# A nanobody against a carboxymuconolactone decarboxylase-like protein

The binder covers a surface of helix ends and adjoining loops on a carboxymuconolactone decarboxylase-like domain-containing protein from Ktedonobacterales. The sequence shown may be one domain of that protein. The binder is a nanobody, and both chains are numbered sequentially, with no antibody numbering scheme. None of these designs has been made or assayed, so all structures and binding effects are predictions.

Target sequence: MHDQSPQSFQRLKDALLSGPGETSAALRQLLARQPDHLLRTPGESLDEALPAELKDYTTKVVTHAYKVMDQDVERLRAHGYTEQAIFEITVSVAFGAGDLCLTRGLAALEGATHAPEER

Starting nanobody: EVQLQESGGGLVQAGGSLRLSCAASGSTFSPNTTGWYRQAPGKQREVVAVIRDDGSTYYVDSVKGRFTISRDNAKNTVYLQMNSLKPEDTAVYYCNVKSLREGFYEEWGKGTLVTVSS

Modelled complex:
């Protein structure tokens, strides 16, 4: 089927980052942008208002996802995040990381398939 | 813009009680989460107690049974009742609010010092 079409991918992105949820679309979109910032400028964030516990969690999801454990989730619960909010946060960060990988991979492929410019 | 003002801190002997207040002003106050955090000298800020808009609460283990968080929505004020205080409770206490539903919003108070003498 054609689920890989640009329109289908955009619908998935819109559902995850702009659809209804316990977290706002603005927060989910901000979180989805964090993987790009972490990989370009480690340790920096565009939004200083992002709570420290979310910065820590987001960094761990992006850089060491296999180390995310039940205690990381419980730490977020201690700050008042519900399980549903934590799920939405995690998916938003993971989608942003995956979208970044896809975009960079496709750009590299496009560059490699173009003839060098002679001027 | 929301402003948070803590009050009720001070010096108290071990075993005593204090009640902290956090009053909100400025804009419409409707946070998902309101909480009390504390920072002891030389330590990182830690969560103490949190109350969500559905009324559910969280307490760090070291204060369970001694501290109670509560909210008065009519006064836009959150309280922390601290009983059976210990020297380990000495810290600057901060009020915090977060909203996850209407954009993203976090604000901190300026802090109020609590000193518990032995």
């Amino acid at each position: 089927m054609h689920d890989q079409s640009p329109q289908s991918f955009q619908r998935l992105k819109d559902a995850l980052l702009s659809g209804p949820g316990e977290t706002s679309a603005a927060l989910r979109q901000l979180l989805a942008r964090q993987p790009d910032h972490l990989l370009r400028t480690p340790g920096e964030s565009l939004d200083e208002a992002l709570p420290a516990e979310l910065k820590d969690y987001t960094t761990k999801v992006v850089t060491h996802a296999y180390k995310v454990m039940d205690q990381d989730v419980e730490r977020l619960r201690a700050h008042g995040y519900t399980e549903q909010a934590i799920f939405e946060i995690t998916v938003s960060v993971a989608f942003g990381a995956g979208d970044l990988c896809l975009t960079r991979g496709l750009a590299a492929l496009e560059g490699a398939t173009h003839a060098p410019e002679e001027r | 813009e929301v402003q948070l003002q803590e009050s009720g801190g001070g010096l108290v002997q071990a075993g005593g009680s204090l009640r902290l207040s956090c009053a909100a002003s400025g804009s419409t106050f409707s946070p998902n989460t309101t909480g009390w955090y504390r920072q002891a000298p030389g330590k990182q800020r830690e969560v103490v107690a949190v109350i969500r808009d559905d009324g559910s609460t969280y307490y760090v283990d070291s204060v369970k049974g001694r501290f109670t968080i509560s909210r008065d929505n009519a006064k836009n004020t959150v309280y922390l009742q601290m009983n059976s205080l210990k020297p380990e409770d000495t810290a600057v206490y901060y009020c915090n609010v977060k909203s996850l539903r209407e954009g993203f919003y976090e604000e901190w108070g300026k802090g109020t010092l609590v000193t518990v003498s032995s």

At the start, the nanobody's CDR2 and its framework residues Y37 and V47 meet the target's helix end and loop from A78 to T82. CDR3 reaches across target residues T23 to L27, A49 to E53, and Y81. Each candidate is built on the running best and compared with it, beginning with the starting design.

## CDR2 and CDR3 across the site

The first candidate is R52G/Y58F, both in CDR2, where R52 lies against target G80 and T82 and Y58 against target A78. The pair is predicted to weaken binding sharply. F58 still rests on A78, but G52 makes no lasting contact. Losing the arginine side chain is the likelier cause, although the edits are not separated.

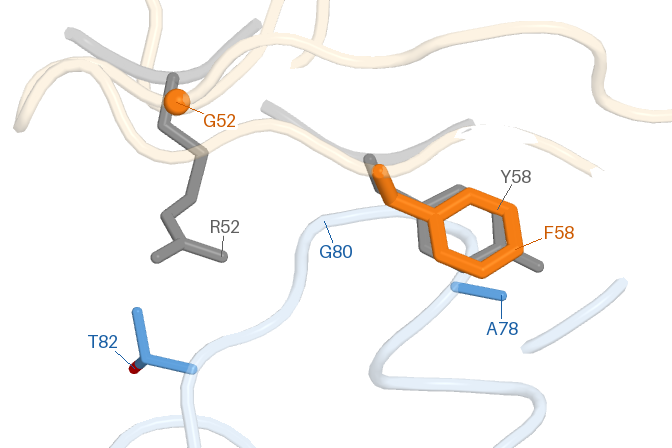
R52G/Y58F near target A78, G80 and T82, with old side chains gray, new ones orange and target residues blue. Each close-up shows one of several predicted models, with close polar atoms joined by dashes; some don't hold up in repeat predictions, and the text doesn't count them.

K98Y/G103Y alters CDR3. K98 packs against target P51 and Y81 and forms a salt bridge with target E53, while G103 has a backbone hydrogen bond with target S24. Predicted affinity is much lower, and the model cannot place the binder reliably. Tyrosine cannot supply lysine's positive charge, and a ring in place of glycine may crowd the loop, so either edit could be responsible.

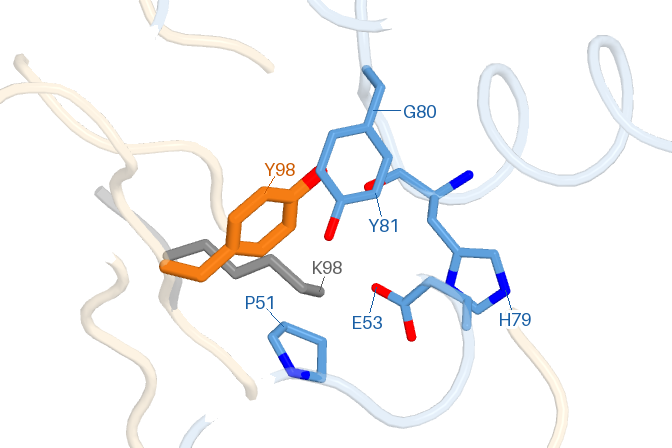
K98Y laid onto the earlier design's pose, with target P51, E53, H79, G80 and Y81.

R52Y changes only the CDR2 arginine that lies on target G80 and T82. The modelled interaction gets far weaker, with no dependable binding arrangement. A long, flexible, charged side chain may settle along this target loop in a way that a rigid ring cannot.

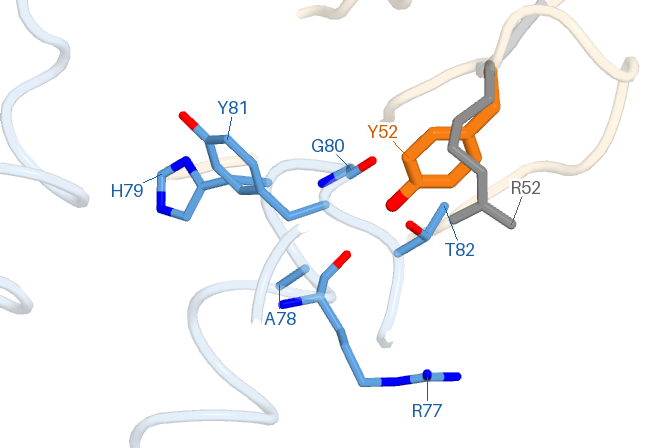
R52Y laid onto the earlier design's pose, beside target R77 through T82.

Y58N/G103D replaces the CDR2 tyrosine on target A78 and the CDR3 glycine bonded to target S24. This candidate is predicted to strengthen binding and becomes the running best. N58 only grazes target R77 and A78, D103 has no steady contact, and framework V47 gains packing against target H79. A smaller residue at 58 may let the framework settle closer, but the contacts do not show which edit helps.

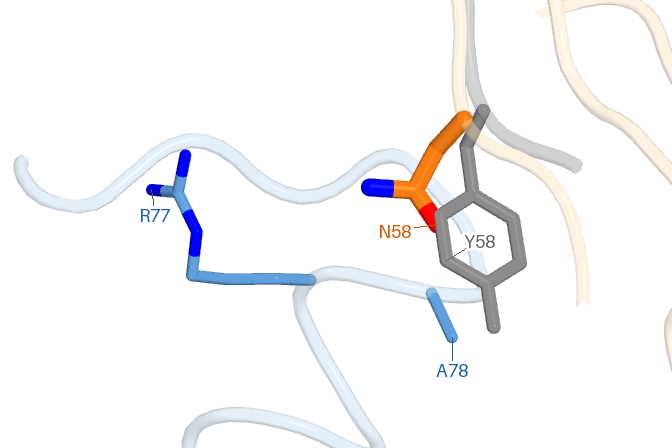
Y58N beside target R77 and A78.

## The target loops around S24 and G80

R101F edits a CDR3 residue that has a backbone hydrogen bond with target S24. It is predicted to diminish binding. F101 keeps that bond and adds packing against target E22. Since E22 is acidic, a positive side chain probably suits this neighborhood better than a hydrophobic ring, even without a steady salt bridge.

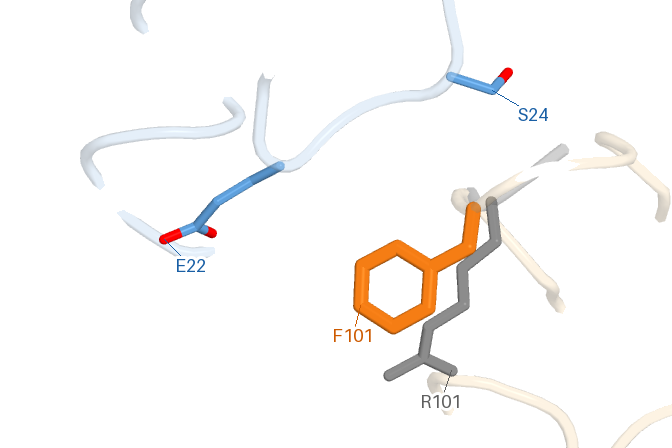
R101F with target E22 and S24.

In T33Q/V50Y, the old CDR1 threonine only brushes target H79 and G80, and the old CDR2 valine packs against H79. Predicted affinity falls steeply. Q33 and R52 gain hydrogen bonds to the target backbone at H79 and G80, respectively, but Y50 lies on G80 instead of H79, and V47 also loses H79. The larger side chains may disturb the fit around the histidine at a cost the new bonds cannot repay.

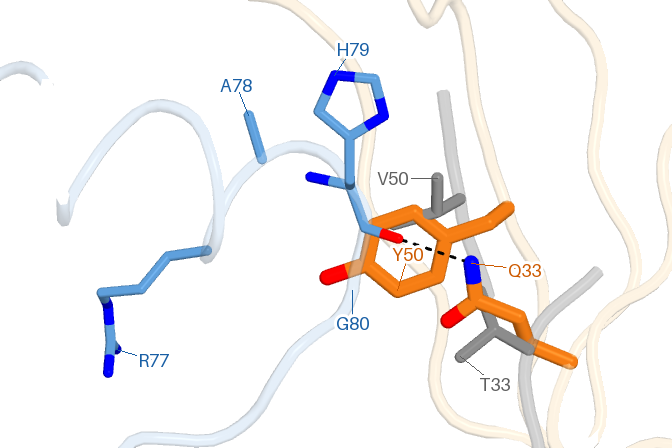
T33Q/V50Y next to target R77, A78, H79 and G80.

L100P changes the CDR3 leucine that touches target T23 and Y81 and pairs its backbone with that of target S24. The modelled interaction gets weaker. P100 keeps T23 and the backbone bond but loses Y81. The binder's R101 and Y105 pick up target E22 and L27, respectively, while its K98 loses target P51 and its F104 loses target L27 and A49. Proline's short, constrained ring probably shifts the loop and leaves the hydrophobic surface less well covered.

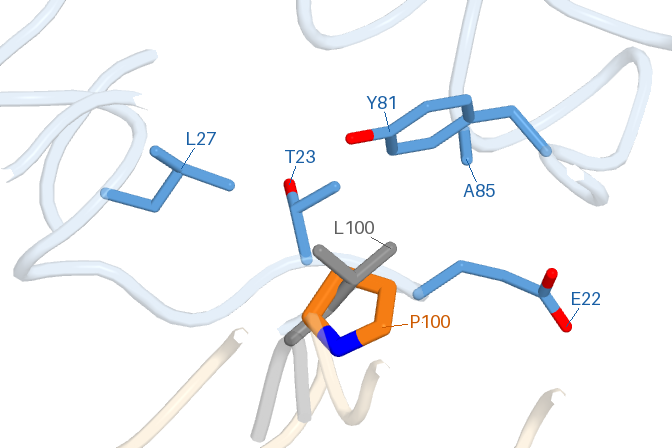
L100P among target E22, T23, L27, Y81 and A85.

## The H79 side and the CDR3 face

V50T/N58R edits two CDR2 residues, the valine on target H79 and the asparagine that skims target R77 and A78. Predicted affinity is essentially unchanged, so neither edit is kept. T50, close to valine in size, retains H79 and adds a hydrogen bond to the backbone of A78. R58 packs against R77 and A78 and forms a salt bridge with target E74, but repulsion from the positive R77 may offset those gains.

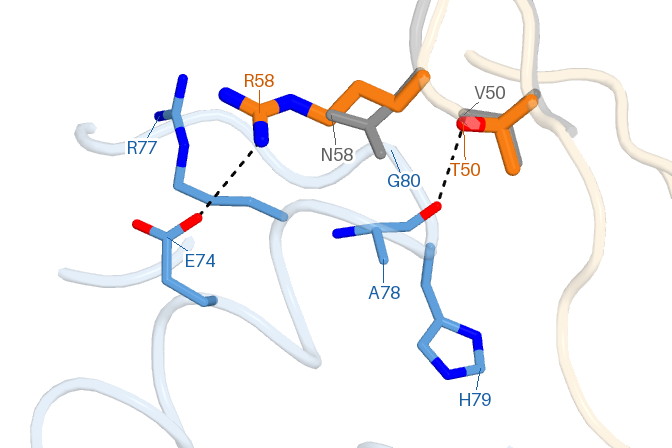
V50T/N58R with target E74, R77, A78, H79 and G80.

Next comes R52F/L100K. In the running best, R52 lightly touches target R77, G80 and T82, while L100 contacts target T23, S24 and Y81. These edits are predicted to diminish binding greatly, and no reliable pose emerges. The ring at 52 resembles the earlier tyrosine and could account for the loss. A charge on the surface that leucine covered may add to it.

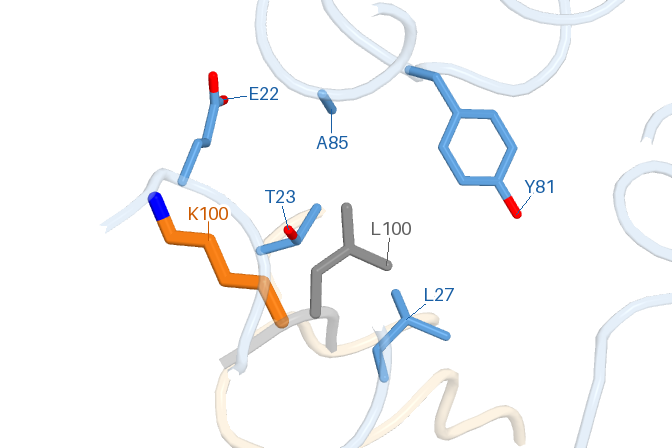
L100K laid onto the earlier design's pose, among target E22, T23, L27, Y81 and A85.

R101Y/F104Y puts tyrosine at two CDR3 positions, replacing the arginine bonded to target S24 and the phenylalanine lying on target L27, A49 and P51. Predicted affinity is lower. Y101 makes only glancing contact with target E22 and S24, and Y104 keeps L27 and P51 but loses A49. Removing the charge near E22 may hurt, as with R101F, and the added hydroxyl at 104 may fit poorly on a nonpolar patch.

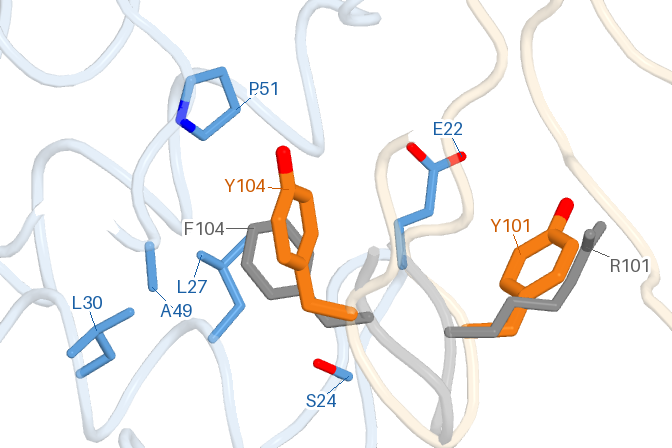
R101Y/F104Y with target E22, S24, L27, L30, A49 and P51.

V50Q/R52Y replaces the CDR2 valine against target H79 and the arginine that brushes target R77, G80 and T82. The modelled interaction becomes much weaker, and the binder's placement is uncertain. R52Y alone already brings a large predicted loss, so this says little about glutamine at 50.

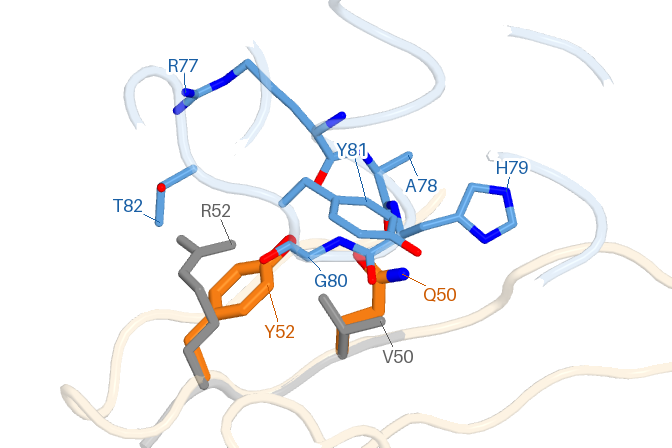
V50Q/R52Y laid onto the earlier design's pose, beside target R77 through T82.

N58F/K98H changes the CDR2 asparagine at the edge of target R77 and A78, together with the CDR3 lysine that meets target P51, Y81 and E53. It is predicted to weaken binding severely, leaving no trustworthy pose. Histidine is shorter than lysine and mostly neutral, so a lost salt bridge with E53 is a plausible cause, as with K98Y. Restoring a ring at 58 could also contribute.

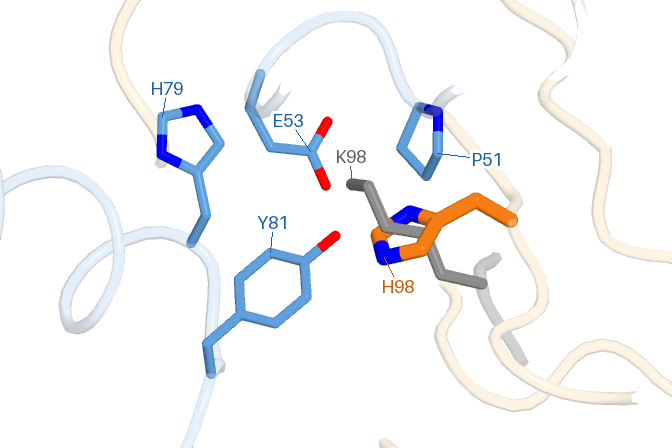
K98H with target P51, E53, H79 and Y81.

## CDR1 and the edges of CDR3

E106D shortens a CDR3 glutamate that rests on target P51, close to the similarly charged target E53. Predicted affinity stays about level, and the edit is not retained. D106 still touches P51 and is no longer close to E53, while the binder's T33 gains packing on target G80. The original repulsion apparently costs little.

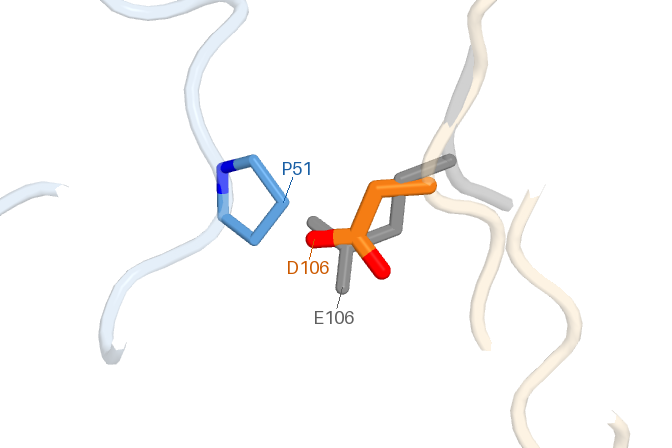
E106D beside target P51.

T33I edits the CDR1 threonine that barely reaches target H79 and G80. This is predicted to boost binding, and the candidate becomes the running best. I33 packs against target G80 and Y81, and the binder's V50 also gains G80, though its L100 loses target T23. Isoleucine keeps threonine's branched shape and adds nonpolar bulk, which probably fills the space over a glycine with no side chain of its own.

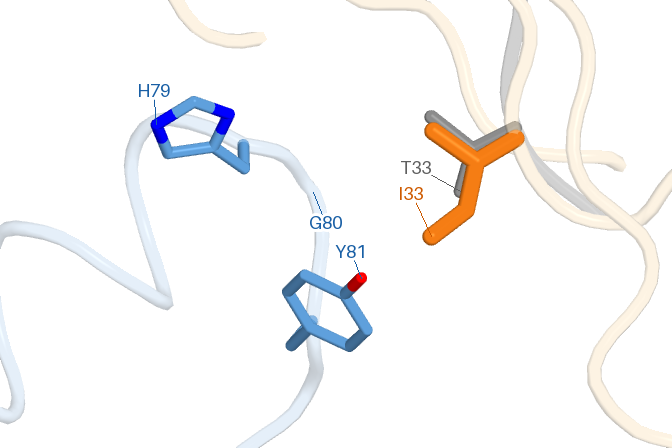
T33I against target H79, G80 and Y81.

F29A removes a CDR1 ring that has no lasting contact with the target. The modelled interaction hardly changes, and the running best keeps F29. Alanine makes no steady contact either, as expected for a position away from the interface.

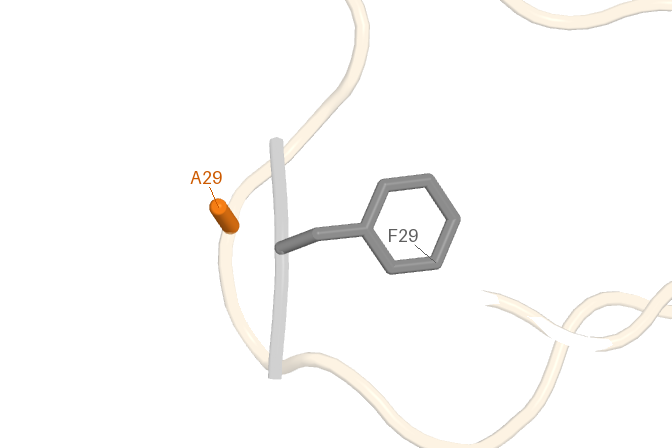
F29A, with no target residue close enough to be drawn.

P31I/L100I pairs a CDR1 proline that makes no steady contact with the CDR3 leucine that packs on target Y81 and bonds to the backbone of target S24. Predicted affinity is higher, making this the new running best. I31 stays off the target, while I100 keeps both contacts and adds target L27. The binder's R101 now packs against target E22 and forms a salt bridge with it, and D103 gains a backbone hydrogen bond with S24, though I33 loses Y81. Isoleucine's different branching may seat CDR3 better, but an indirect effect of removing the proline remains possible.

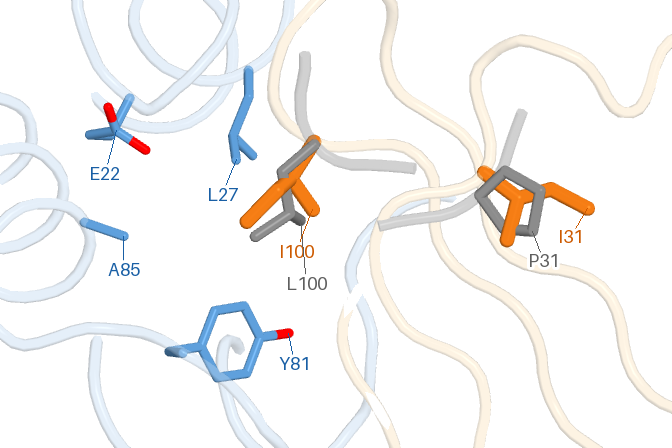
P31I/L100I, with target E22, L27, Y81 and A85 drawn.

E106Y replaces the CDR3 glutamate beside target P51 and E53 with a neutral ring. It is predicted to leave binding much as it was and is not carried forward. Y106 packs against target A49, L50 and P51 and hydrogen-bonds to the backbone of target E48 and L50, while the binder's R52 loses target T82. The contacts do not clearly explain why these additions bring no net gain.

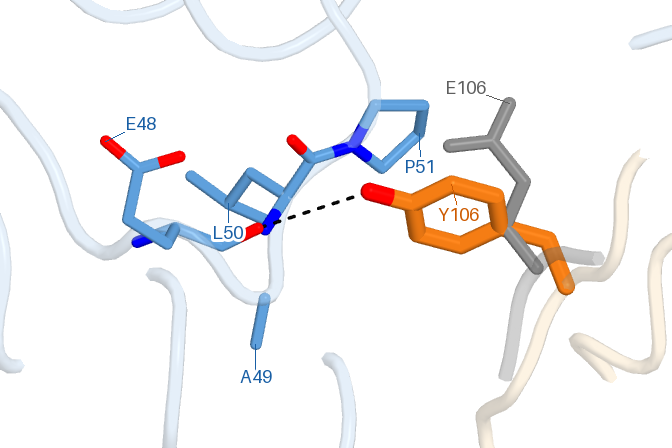
E106Y along target E48, A49, L50 and P51.

## What this surface asks of a binder

The best design overall carries P31I/T33I/Y58N/L100I/G103D. It is predicted to bind much more strongly than the starting nanobody, and its interface is modelled with confidence.

Final nanobody: EVQLQESGGGLVQAGGSLRLSCAASGSTFSINITGWYRQAPGKQREVVAVIRDDGSTNYVDSVKGRFTISRDNAKNTVYLQMNSLKPEDTAVYYCNVKSIREDFYEEWGKGTLVTVSS

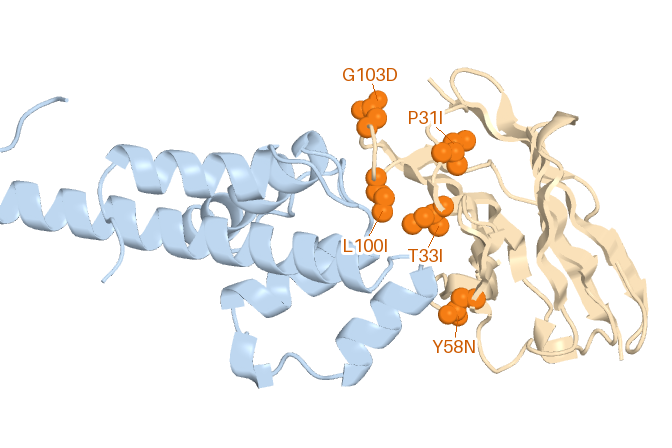
The final complex, with the target pale blue, the binder pale orange and side chains that differ from the start as orange spheres.

Around target A78 to T82, the predictions favor compact, branched side chains at binder positions 33 and 50, with isoleucine at 33 the one gain traced to a single edit. Arginine belongs at 52, along target G80 and T82. Framework Y37 hydrogen-bonds to target H79 and V47 packs beside it, though neither is varied here.

In CDR3, the predictions favor lysine at 98 for target E53, arginine at 101 near target E22, and backbone hydrogen bonds with target S24. They also favor a branched hydrophobic residue at 100 against target L27 and Y81, and phenylalanine at 104 across target L27, L30, A49, L50 and P51. The case for 98 and 104 rests on paired edits, as does that for keeping I31, N58 and D103. Binder positions 29 and 106 tolerate the substitutions tried.

The predictions argue against replacing R52, putting proline at 100 or placing a ring at 101 and, less directly, against bulk at 50 or loss of the charge at 98. Added hydrogen bonds and salt bridges do not by themselves raise predicted affinity, and a close fit around target H79, G80 and Y81 appears to be the better guide.